# Varying a helical minibinder against a TetR-type protein

The starting design is a 71-residue minibinder that rests two helices against its target, an HTH tetR-type domain-containing protein from Microbacteriaceae. All structures and binding outcomes here are computed predictions, not measurements.

Target sequence: MTGDTPDRRSQIVRAAIDDIIELGVHRATHRSIAARAAVPPGSLTYYFGGLHEIFEAAFRAMYTDMSQEYRARLERATNVDAAIDAVVDLIAGDYVDDRQMRALFEMYSFGSVNATVREYCHDWMRLSRSSLSMHFPERTARALDALIEGWPMHRYFERRDLDRAYVRDVVQAVVRLG

Starting design: MLDLDGLSPEDQDRALDAAFDVVHDGEDEAAALFIRGLITEGEHAELKAPLQPVNRRLVRARERAERRRAR

Structure prediction before any mutation:
């Protein structure tokens, strides 16, 4: 139960996300997180039972926020053409920047060895497909989510903007299959 | 266990912070070995086990110091 302003736990979680992005889960430590959050080291132990719990909280906060934004974009679409445009924006627009992409790589990697974060990875995919299913049949939603997962990764590593018009053509073709 | 009652509040905080850092450094080193695949899950648990009670005692010591200041 907390009445703090600012919320110290949330401050630590936000610092942990930034620390993971900068250092990776393999280099982030209690010291680096406490320093980034500007909190005493005992504050970490007060809220979390160890570094793994801090990472779990950081990834939970990140993917739930991203899932909420994903859903909000699709909820605003009122017809199929608007839903296609929303998907194109999720792929080629400003939905995921380089920092968020880096954080997703860390979450996927940590999920391979941490059961709690593995469930977050599964939930992240399930929530994304649920949001797409407001507008598209299940097979189509799965194909579109694969594009939303894959093309931003290509942009990240290739350092090249996606061809938005071509992305739209492909999204339309996928929708027609369904 | 360090006797904190004879220290100023600033010195109490410094001593507790230093003790937490020592425990955290040990925990973080063990975690890094496990994440890098250099030790097994069982070996990781064995390295952590003696640090956990120390960590809990430090939390209680800080709570006691804070309660005494509040009086």
């Amino acid at each position: 139960m907390t009445g703090d302003t600012p919320d110290r736990r949330s401050q630590i979680v936000r610092a942990a996300i930034d620390d993971i992005i900068e250092l990776g889960v393999h280099r982030a430590t209690h010291r680096s997180i406490a320093a980034r959050a500007a909190v005493p080291p005992g504050s970490l132990t007060y809220y979390f039972g160890g570094l793994h719990e801090i990472f779990e909280a950081a990834f939970r906060a990140m993917y739930t926020d991203m899932s909420q934004e994903y859903r909000a974009r699709l909820e605003r679409a009122t017809n199929v053409d608007a839903a296609i445009d929303a998907v194109v924006d999720l792929i080629a627009g400003d939905y995921v920047d380089d920092r968020q992409m880096r954080a997703l790589f860390e979450m996927y990697s940590f999920g391979s060895v941490n059961a709690t974060v593995r469930e977050y990875c599964h939930d992240w995919m399930r929530l994304s497909r649920s949001s797409l299913s407001m507008h598209f049949p299940e097979r189509t939603a799965r194909a579109l989510d694969a594009l939303i997962e894959g093309w931003p990764m290509h942009r990240y590593f290739e350092r090249r903007d996606l061809d938005r018009a071509y992305v739209r053509d492909v999204v339309q073709a996928v929708v027609r299959l369904g | 266990m360090l006797d904190l009652d004879g220290l100023s509040p600033e010195d109490q905080d410094r001593a507790l912070d230093a003790a937490f850092d020592v425990v955290h450094d040990g925990e973080d080193e063990a975690a890094a070995l496990f994440i890098r695949g250099l030790i097994t899950e069982g070996e990781h648990a064995e390295l952590k086990a003696p640090l956990q009670p120390v960590n809990r005692r430090l939390v209680r010591a800080r709570e006691r110091a804070e309660r005494r200041r509040a009086r």

The binder's first helix supplies most of the interface. Its Asp17, Phe20 and His24 gather around target Pro41, while Asp21 and Asp25 form salt bridges with target Arg31. Further along, Asp28 hydrogen-bonds to target His30, and Ile35 touches target His26. On the second helix, Asn55 and Val59 lean against target Thr45, and Arg62 reaches target Gly42.

Each variant is compared with the parent sequence, meaning the best design up to that point. All changes are in the binder.

## 1. E27Q

Q: True or false: E27Q makes very little difference to binding.

A: False; predicted binding deteriorates. Glu27, on the first helix, only grazes target His30, yet its neutral counterpart glutamine leaves the binder without a reliable placement. So faint a contact does not explain the loss. Glu27 stays.

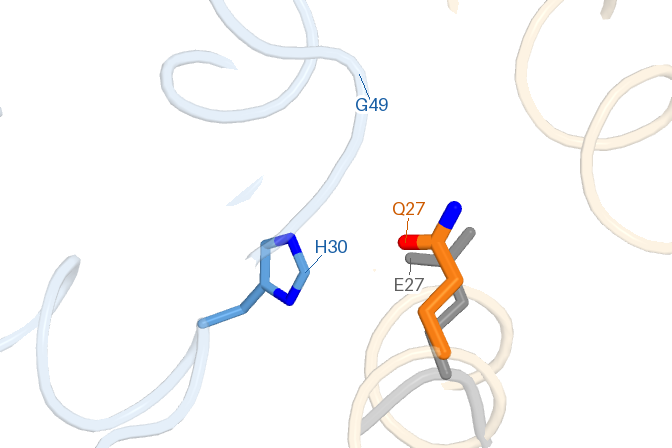
E27Q beside target His30 and Gly49, with the old side chain in gray, the new one in orange and target residues in blue. Here and below, any dashes link polar atoms that lie close in one sampled model; the text goes by what most predictions agree on, which may be fewer bonds.

## 2. F34L

Q: What happens to binding when the binder carries F34L?

A: It is predicted to improve. Phe34, on the first helix, has no lasting contact with the target, whereas leucine settles against target Val113. Binder Glu27 now meets and hydrogen-bonds to target His30, and binder Ala31 reaches target Leu51. Binder Asp21 loses its packing against target Arg31 but retains the salt bridge. The smaller hydrophobic side chain may let the helix seat better. F34L joins the parent sequence.

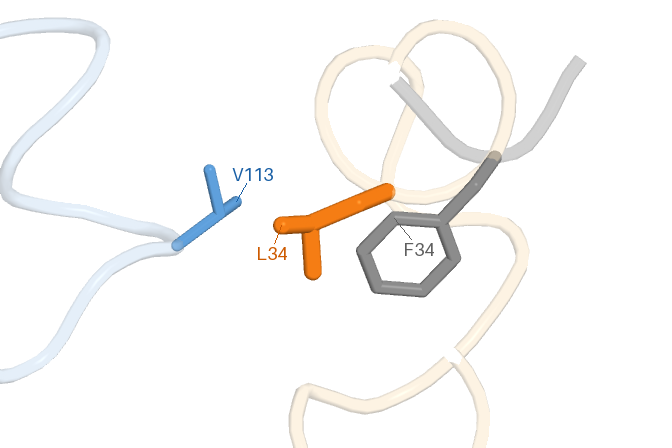
F34L with target Val113.

## 3. E27Q on the F34L background

Q: Is binding gained or reduced with E27Q once Leu34 is present?

A: Sharply reduced, the prediction says. In this parent sequence, Glu27 lies against target His30 and hydrogen-bonds to it, and with glutamine no convincing complex forms. The negative charge may matter in this setting. The change is dropped.

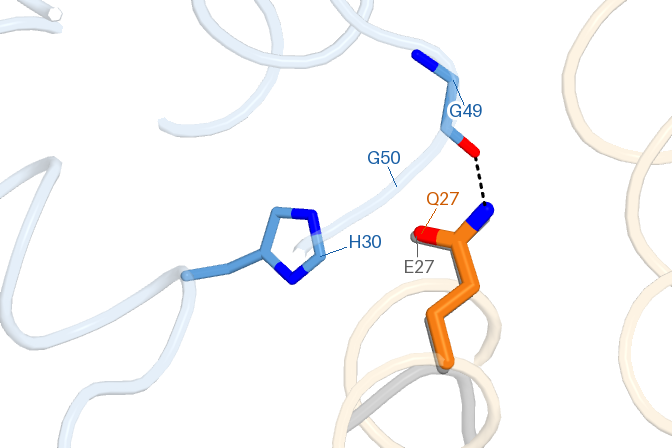
E27Q with target His30, Gly49 and Gly50.

## 4. E63W

Q: What is the call on E63W: keep, cut or indifferent?

A: Cut; modelled binding worsens greatly. Glu63, on the second helix, just brushes target Tyr46, and the tryptophan variant cannot be placed with confidence. A bulky ring may fit poorly at this edge, though the contacts leave the cause open.

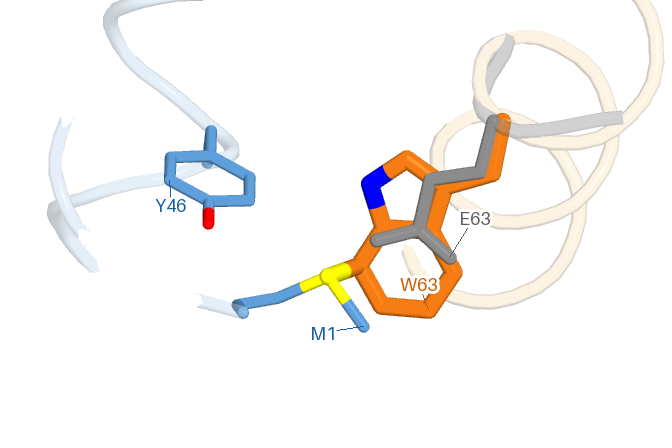
E63W with target Met1 and Tyr46.

## 5. D21P

Q: Is the D21P variant a weaker or stronger partner for the target?

A: Far weaker, by prediction. The change removes Asp21's salt bridge to target Arg31, and no dependable binding position emerges. Proline also lacks the backbone NH needed for helical hydrogen bonding, so it may distort the first helix. Asp21 stays.

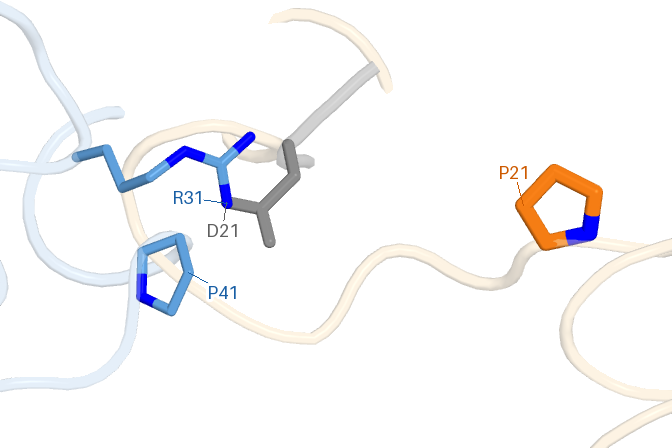
D21P laid onto the parent's pose, with target Arg31 and Pro41.

## 6. D28L

Q: Which binds more tightly, the D28L variant or the parent sequence?

A: The parent sequence, by a wide computed margin. Asp28 nestles against target Thr29 and His30, hydrogen-bonding to both the backbone and the ring of that histidine. Leucine has a similar branched shape but no polar side-chain atoms, which probably explains why the variant finds no clear seat. It is set aside.

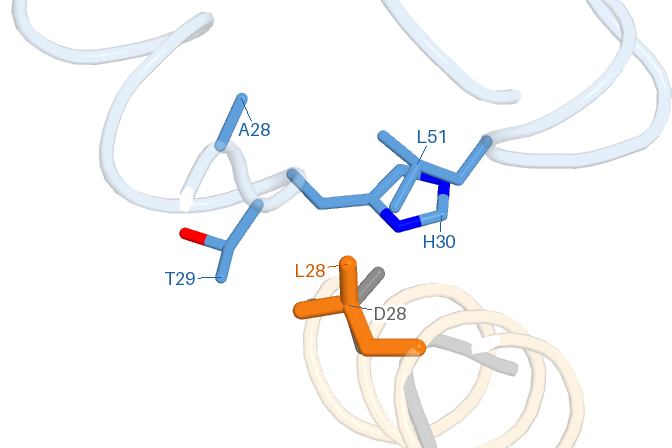
D28L laid onto the parent's pose, with target Thr29, His30 and Leu51.

## 7. I35R

Q: True or false: I35R leaves binding much as it is.

A: False; predicted binding falls steeply. Ile35, on the first helix, sits against a largely hydrophobic patch of target Val25, His26 and Phe110. With arginine the binder's placement becomes uncertain, plausibly because burying a charge there is costly. Ile35 stays.

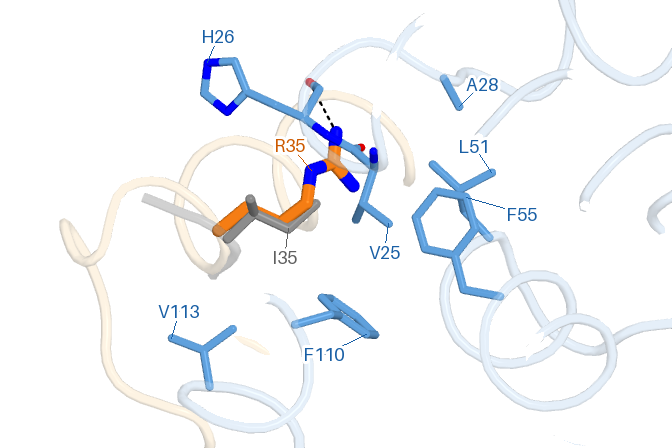
I35R with target Val25, His26, Phe55 and Phe110.

## 8. K48E

Q: What happens to binding with K48E?

A: It is expected to improve greatly. Lys48, on the second helix, hydrogen-bonds to the backbone of target Gly49 and rests against target His52. Glutamate only skims target Gly49, Gly50 and His52, so direct contacts do not account for the gain. Reversing the charge may improve the local electrostatics. The parent sequence becomes F34L+K48E.

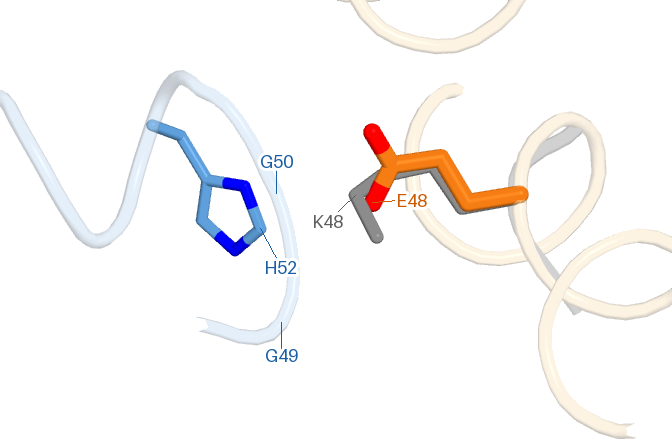
K48E with target Gly49, Gly50 and His52.

## 9. D25S

Q: Is binding gained or reduced with D25S?

A: Heavily reduced, as modelled. Asp25, on the first helix, pairs with the positive charge of target Arg31. Short, neutral serine cannot form that salt bridge, a likely reason the variant has no trustworthy bound arrangement. Asp25 stays.

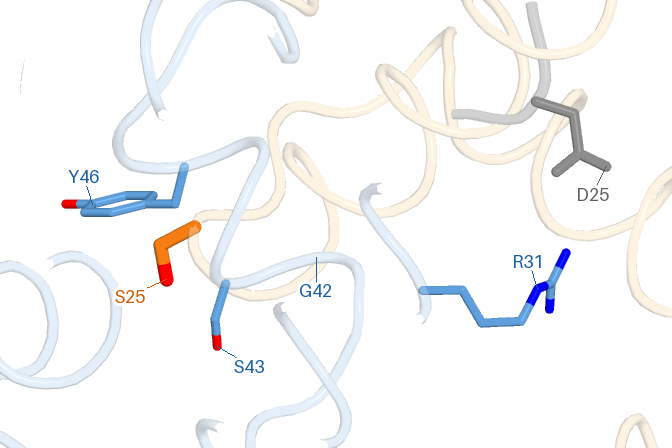
D25S laid onto the parent's pose, with target Arg31, Gly42, Ser43 and Tyr46.

## 10. D28E

Q: Keep, cut or indifferent: where does D28E land?

A: Cut; predicted binding is much worse. Glutamate preserves the contacts with target Thr29 and His30, hydrogen bonds included, and even reaches target Leu51. However, binder Asp17 and Phe20 both lose touch with target Pro41. The extra methylene group may shift the helix, satisfying one site at the expense of another.

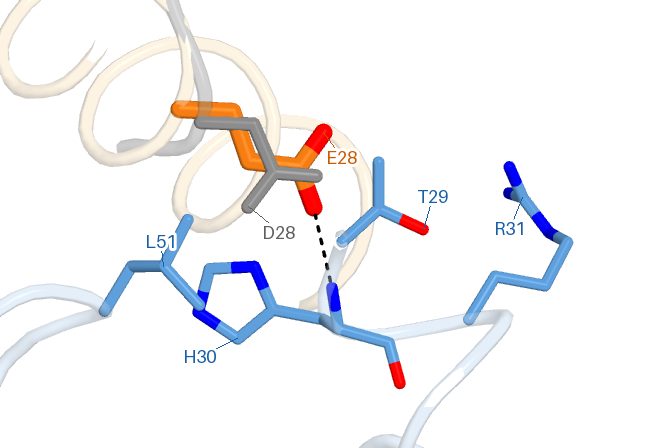
D28E with target Thr29, His30, Arg31 and Leu51.

## 11. H44L

Q: Does H44L make the binder a weaker or stronger partner?

A: Much weaker, the computation suggests. His44, on the second helix, lies against target His52, and the leucine variant does not dock convincingly. A flat, polar ring may suit that neighbor better than a branched hydrocarbon does. His44 stays.

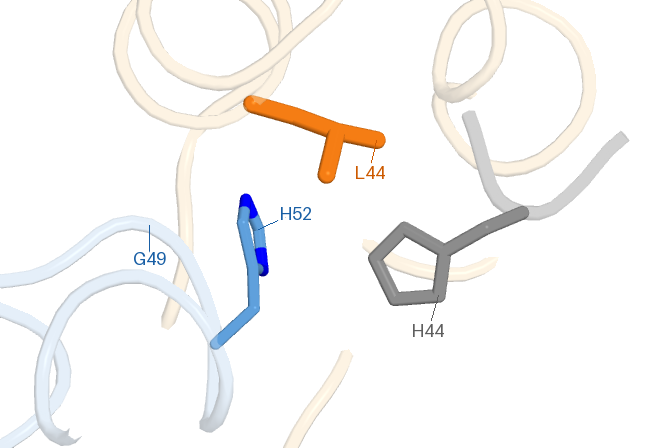
H44L laid onto the parent's pose, with target Gly49 and His52.

## 12. I35R on the F34L+K48E background

Q: Between this I35R variant and the parent sequence, which binds more tightly?

A: The parent sequence is predicted to bind far more tightly, and it is retained. Here Ile35 touches target Phe55 as well as Val25, His26 and Phe110. Arginine again yields no reliable complex, consistent with a patch that prefers a nonpolar partner.

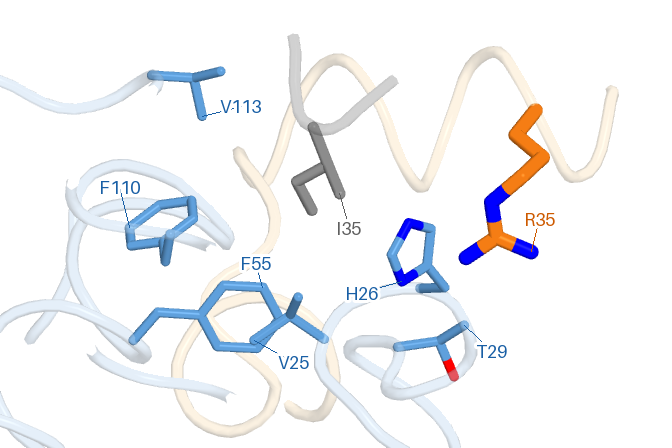
I35R laid onto the parent's pose, with target Val25, His26, Phe55 and Phe110.

## 13. H24F

Q: True or false: H24F hardly alters binding.

A: False; computed binding deteriorates badly. His24 fits against target His30 and Pro41 and hydrogen-bonds to target Thr45. Phenylalanine offers a larger ring that cannot make this bond, and either difference could explain the variant's uncertain placement. His24 stays.

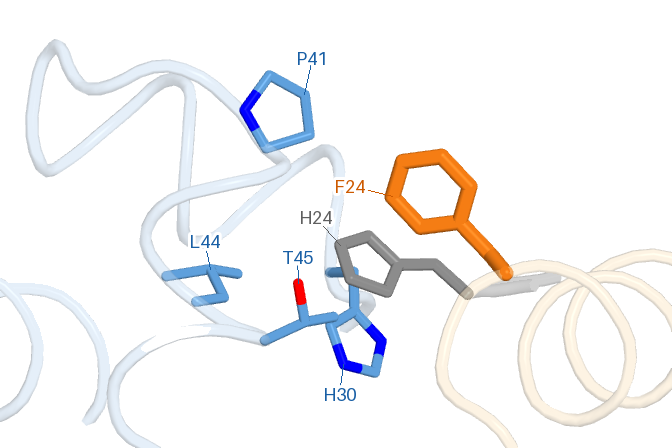
H24F with target His30, Pro41, Leu44 and Thr45.

## 14. D28N

Q: How does binding respond when the binder carries D28N?

A: It is predicted to drop severely, with no well-defined complex. Asparagine is about the size of Asp28, but it is neutral and replaces an oxygen that accepts hydrogen bonds with a donor group. The bonds to target His30 may therefore depend on a full carboxylate. The change is dropped.

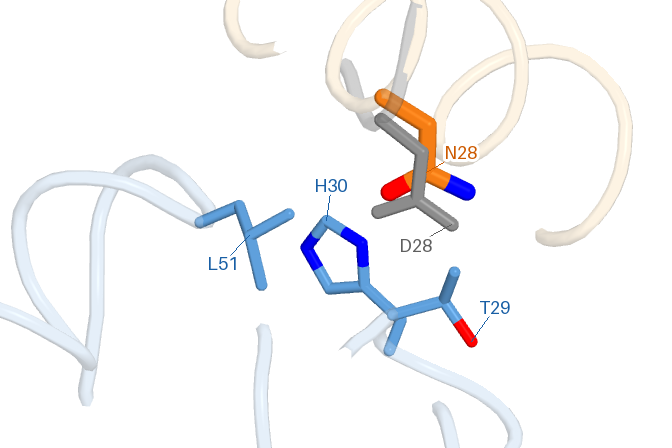
D28N with target Thr29, His30 and Leu51.

## 15. E27Q on the F34L+K48E background

Q: Is binding gained or reduced with E27Q in this parent sequence?

A: Gained, according to the prediction. Gln27 gives up glutamate's hydrogen bond to target His30 but still lies against that residue, and it bonds to the backbone of target Gly49. Binder Gln52 picks up a bond to the same backbone. Unlike a carboxylate, glutamine's amide can donate a hydrogen bond to a backbone carbonyl.

Only K48E separates this variant from variant 3, where E27Q fares very poorly. One interpretation is that Glu27 benefits from a positive Lys48 nearby in the binder but is repelled by Glu48. The parent sequence becomes E27Q+F34L+K48E.

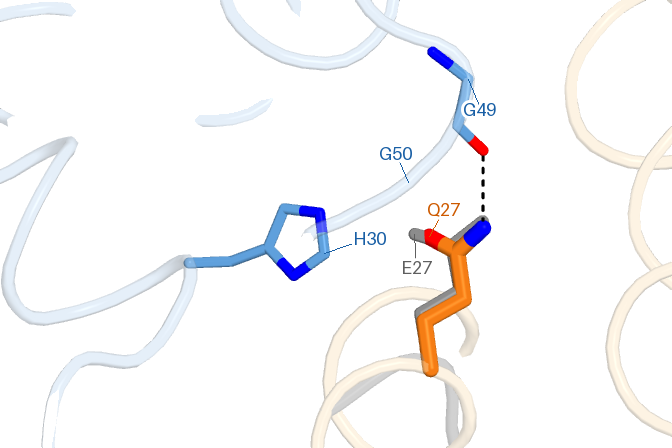
E27Q with target His30, Gly49 and Gly50.

## 16. I35M

Q: What is the verdict on I35M: keep, cut or indifferent?

A: Cut; modelled binding worsens. Methionine maintains isoleucine's contacts with target Val25 and Phe110 but trades target His26 for Phe55. Being hydrophobic seems insufficient here, and the compact, branched isoleucine may fit better than a long, flexible chain.

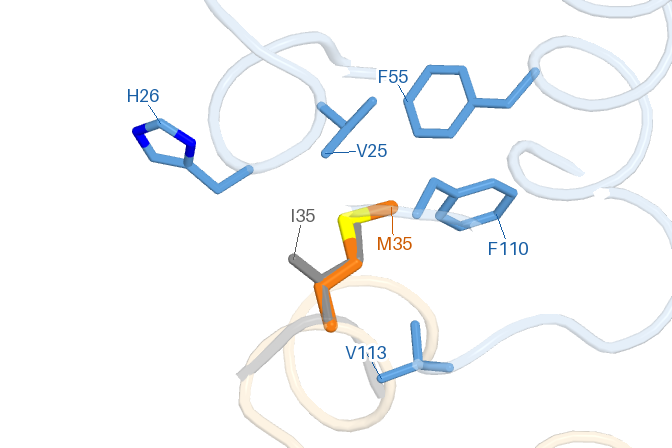
I35M with target Val25, His26, Phe55 and Phe110.

## 17. D28Y

Q: Is the D28Y variant a weaker or stronger partner?

A: Far weaker, it appears from the prediction, which finds no credible binding position. Tyrosine probably crowds the space beside target Thr29 and His30 while failing to reproduce aspartate's hydrogen bonds. Asp28 stays.

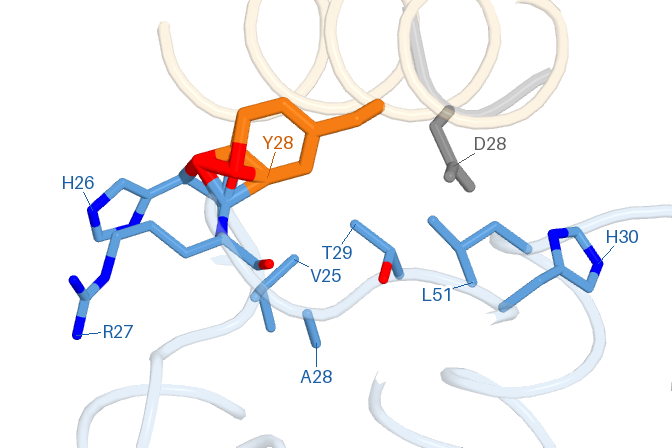
D28Y with target His26, Thr29, His30 and Leu51.

## What this target wants from a binder

The best design in the series is E27Q+F34L+K48E. Its interface is modelled with confidence, and its predicted binding is far better than that of the start.

Final sequence: MLDLDGLSPEDQDRALDAAFDVVHDGQDEAAALLIRGLITEGEHAELEAPLQPVNRRLVRARERAERRRAR

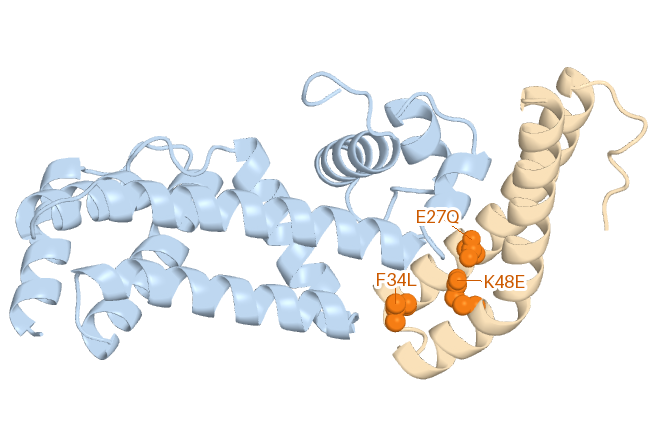
The whole final complex, with the target in pale blue, the binder in pale orange and side chains that differ from the start as orange spheres.

The predictions favor a precise polar core on the binder's first helix: Asp21 and Asp25 for target Arg31, His24 for target Thr45, and Asp28 for target His30. Position 28 seems to need both a short side chain and a negative charge, since leucine, glutamate, asparagine and tyrosine all do far worse. Further along, they favor branched hydrophobic residues, with Leu34 against target Val113 and Ile35 against target Val25, His26 and Phe110.

On the second helix, the predictions prefer His44 and Glu48 beside target His52. Glutamine at binder position 27 is favored only alongside Glu48, so these positions are best judged together. Binder Asp17, Phe20, Glu41, Asn55, Val59 and Arg62 also contact the target in the final model, but their preferences are untested.

The predictions argue against proline at binder position 21, phenylalanine at 24, serine at 25, arginine or methionine at 35, leucine at 44 and tryptophan at 63.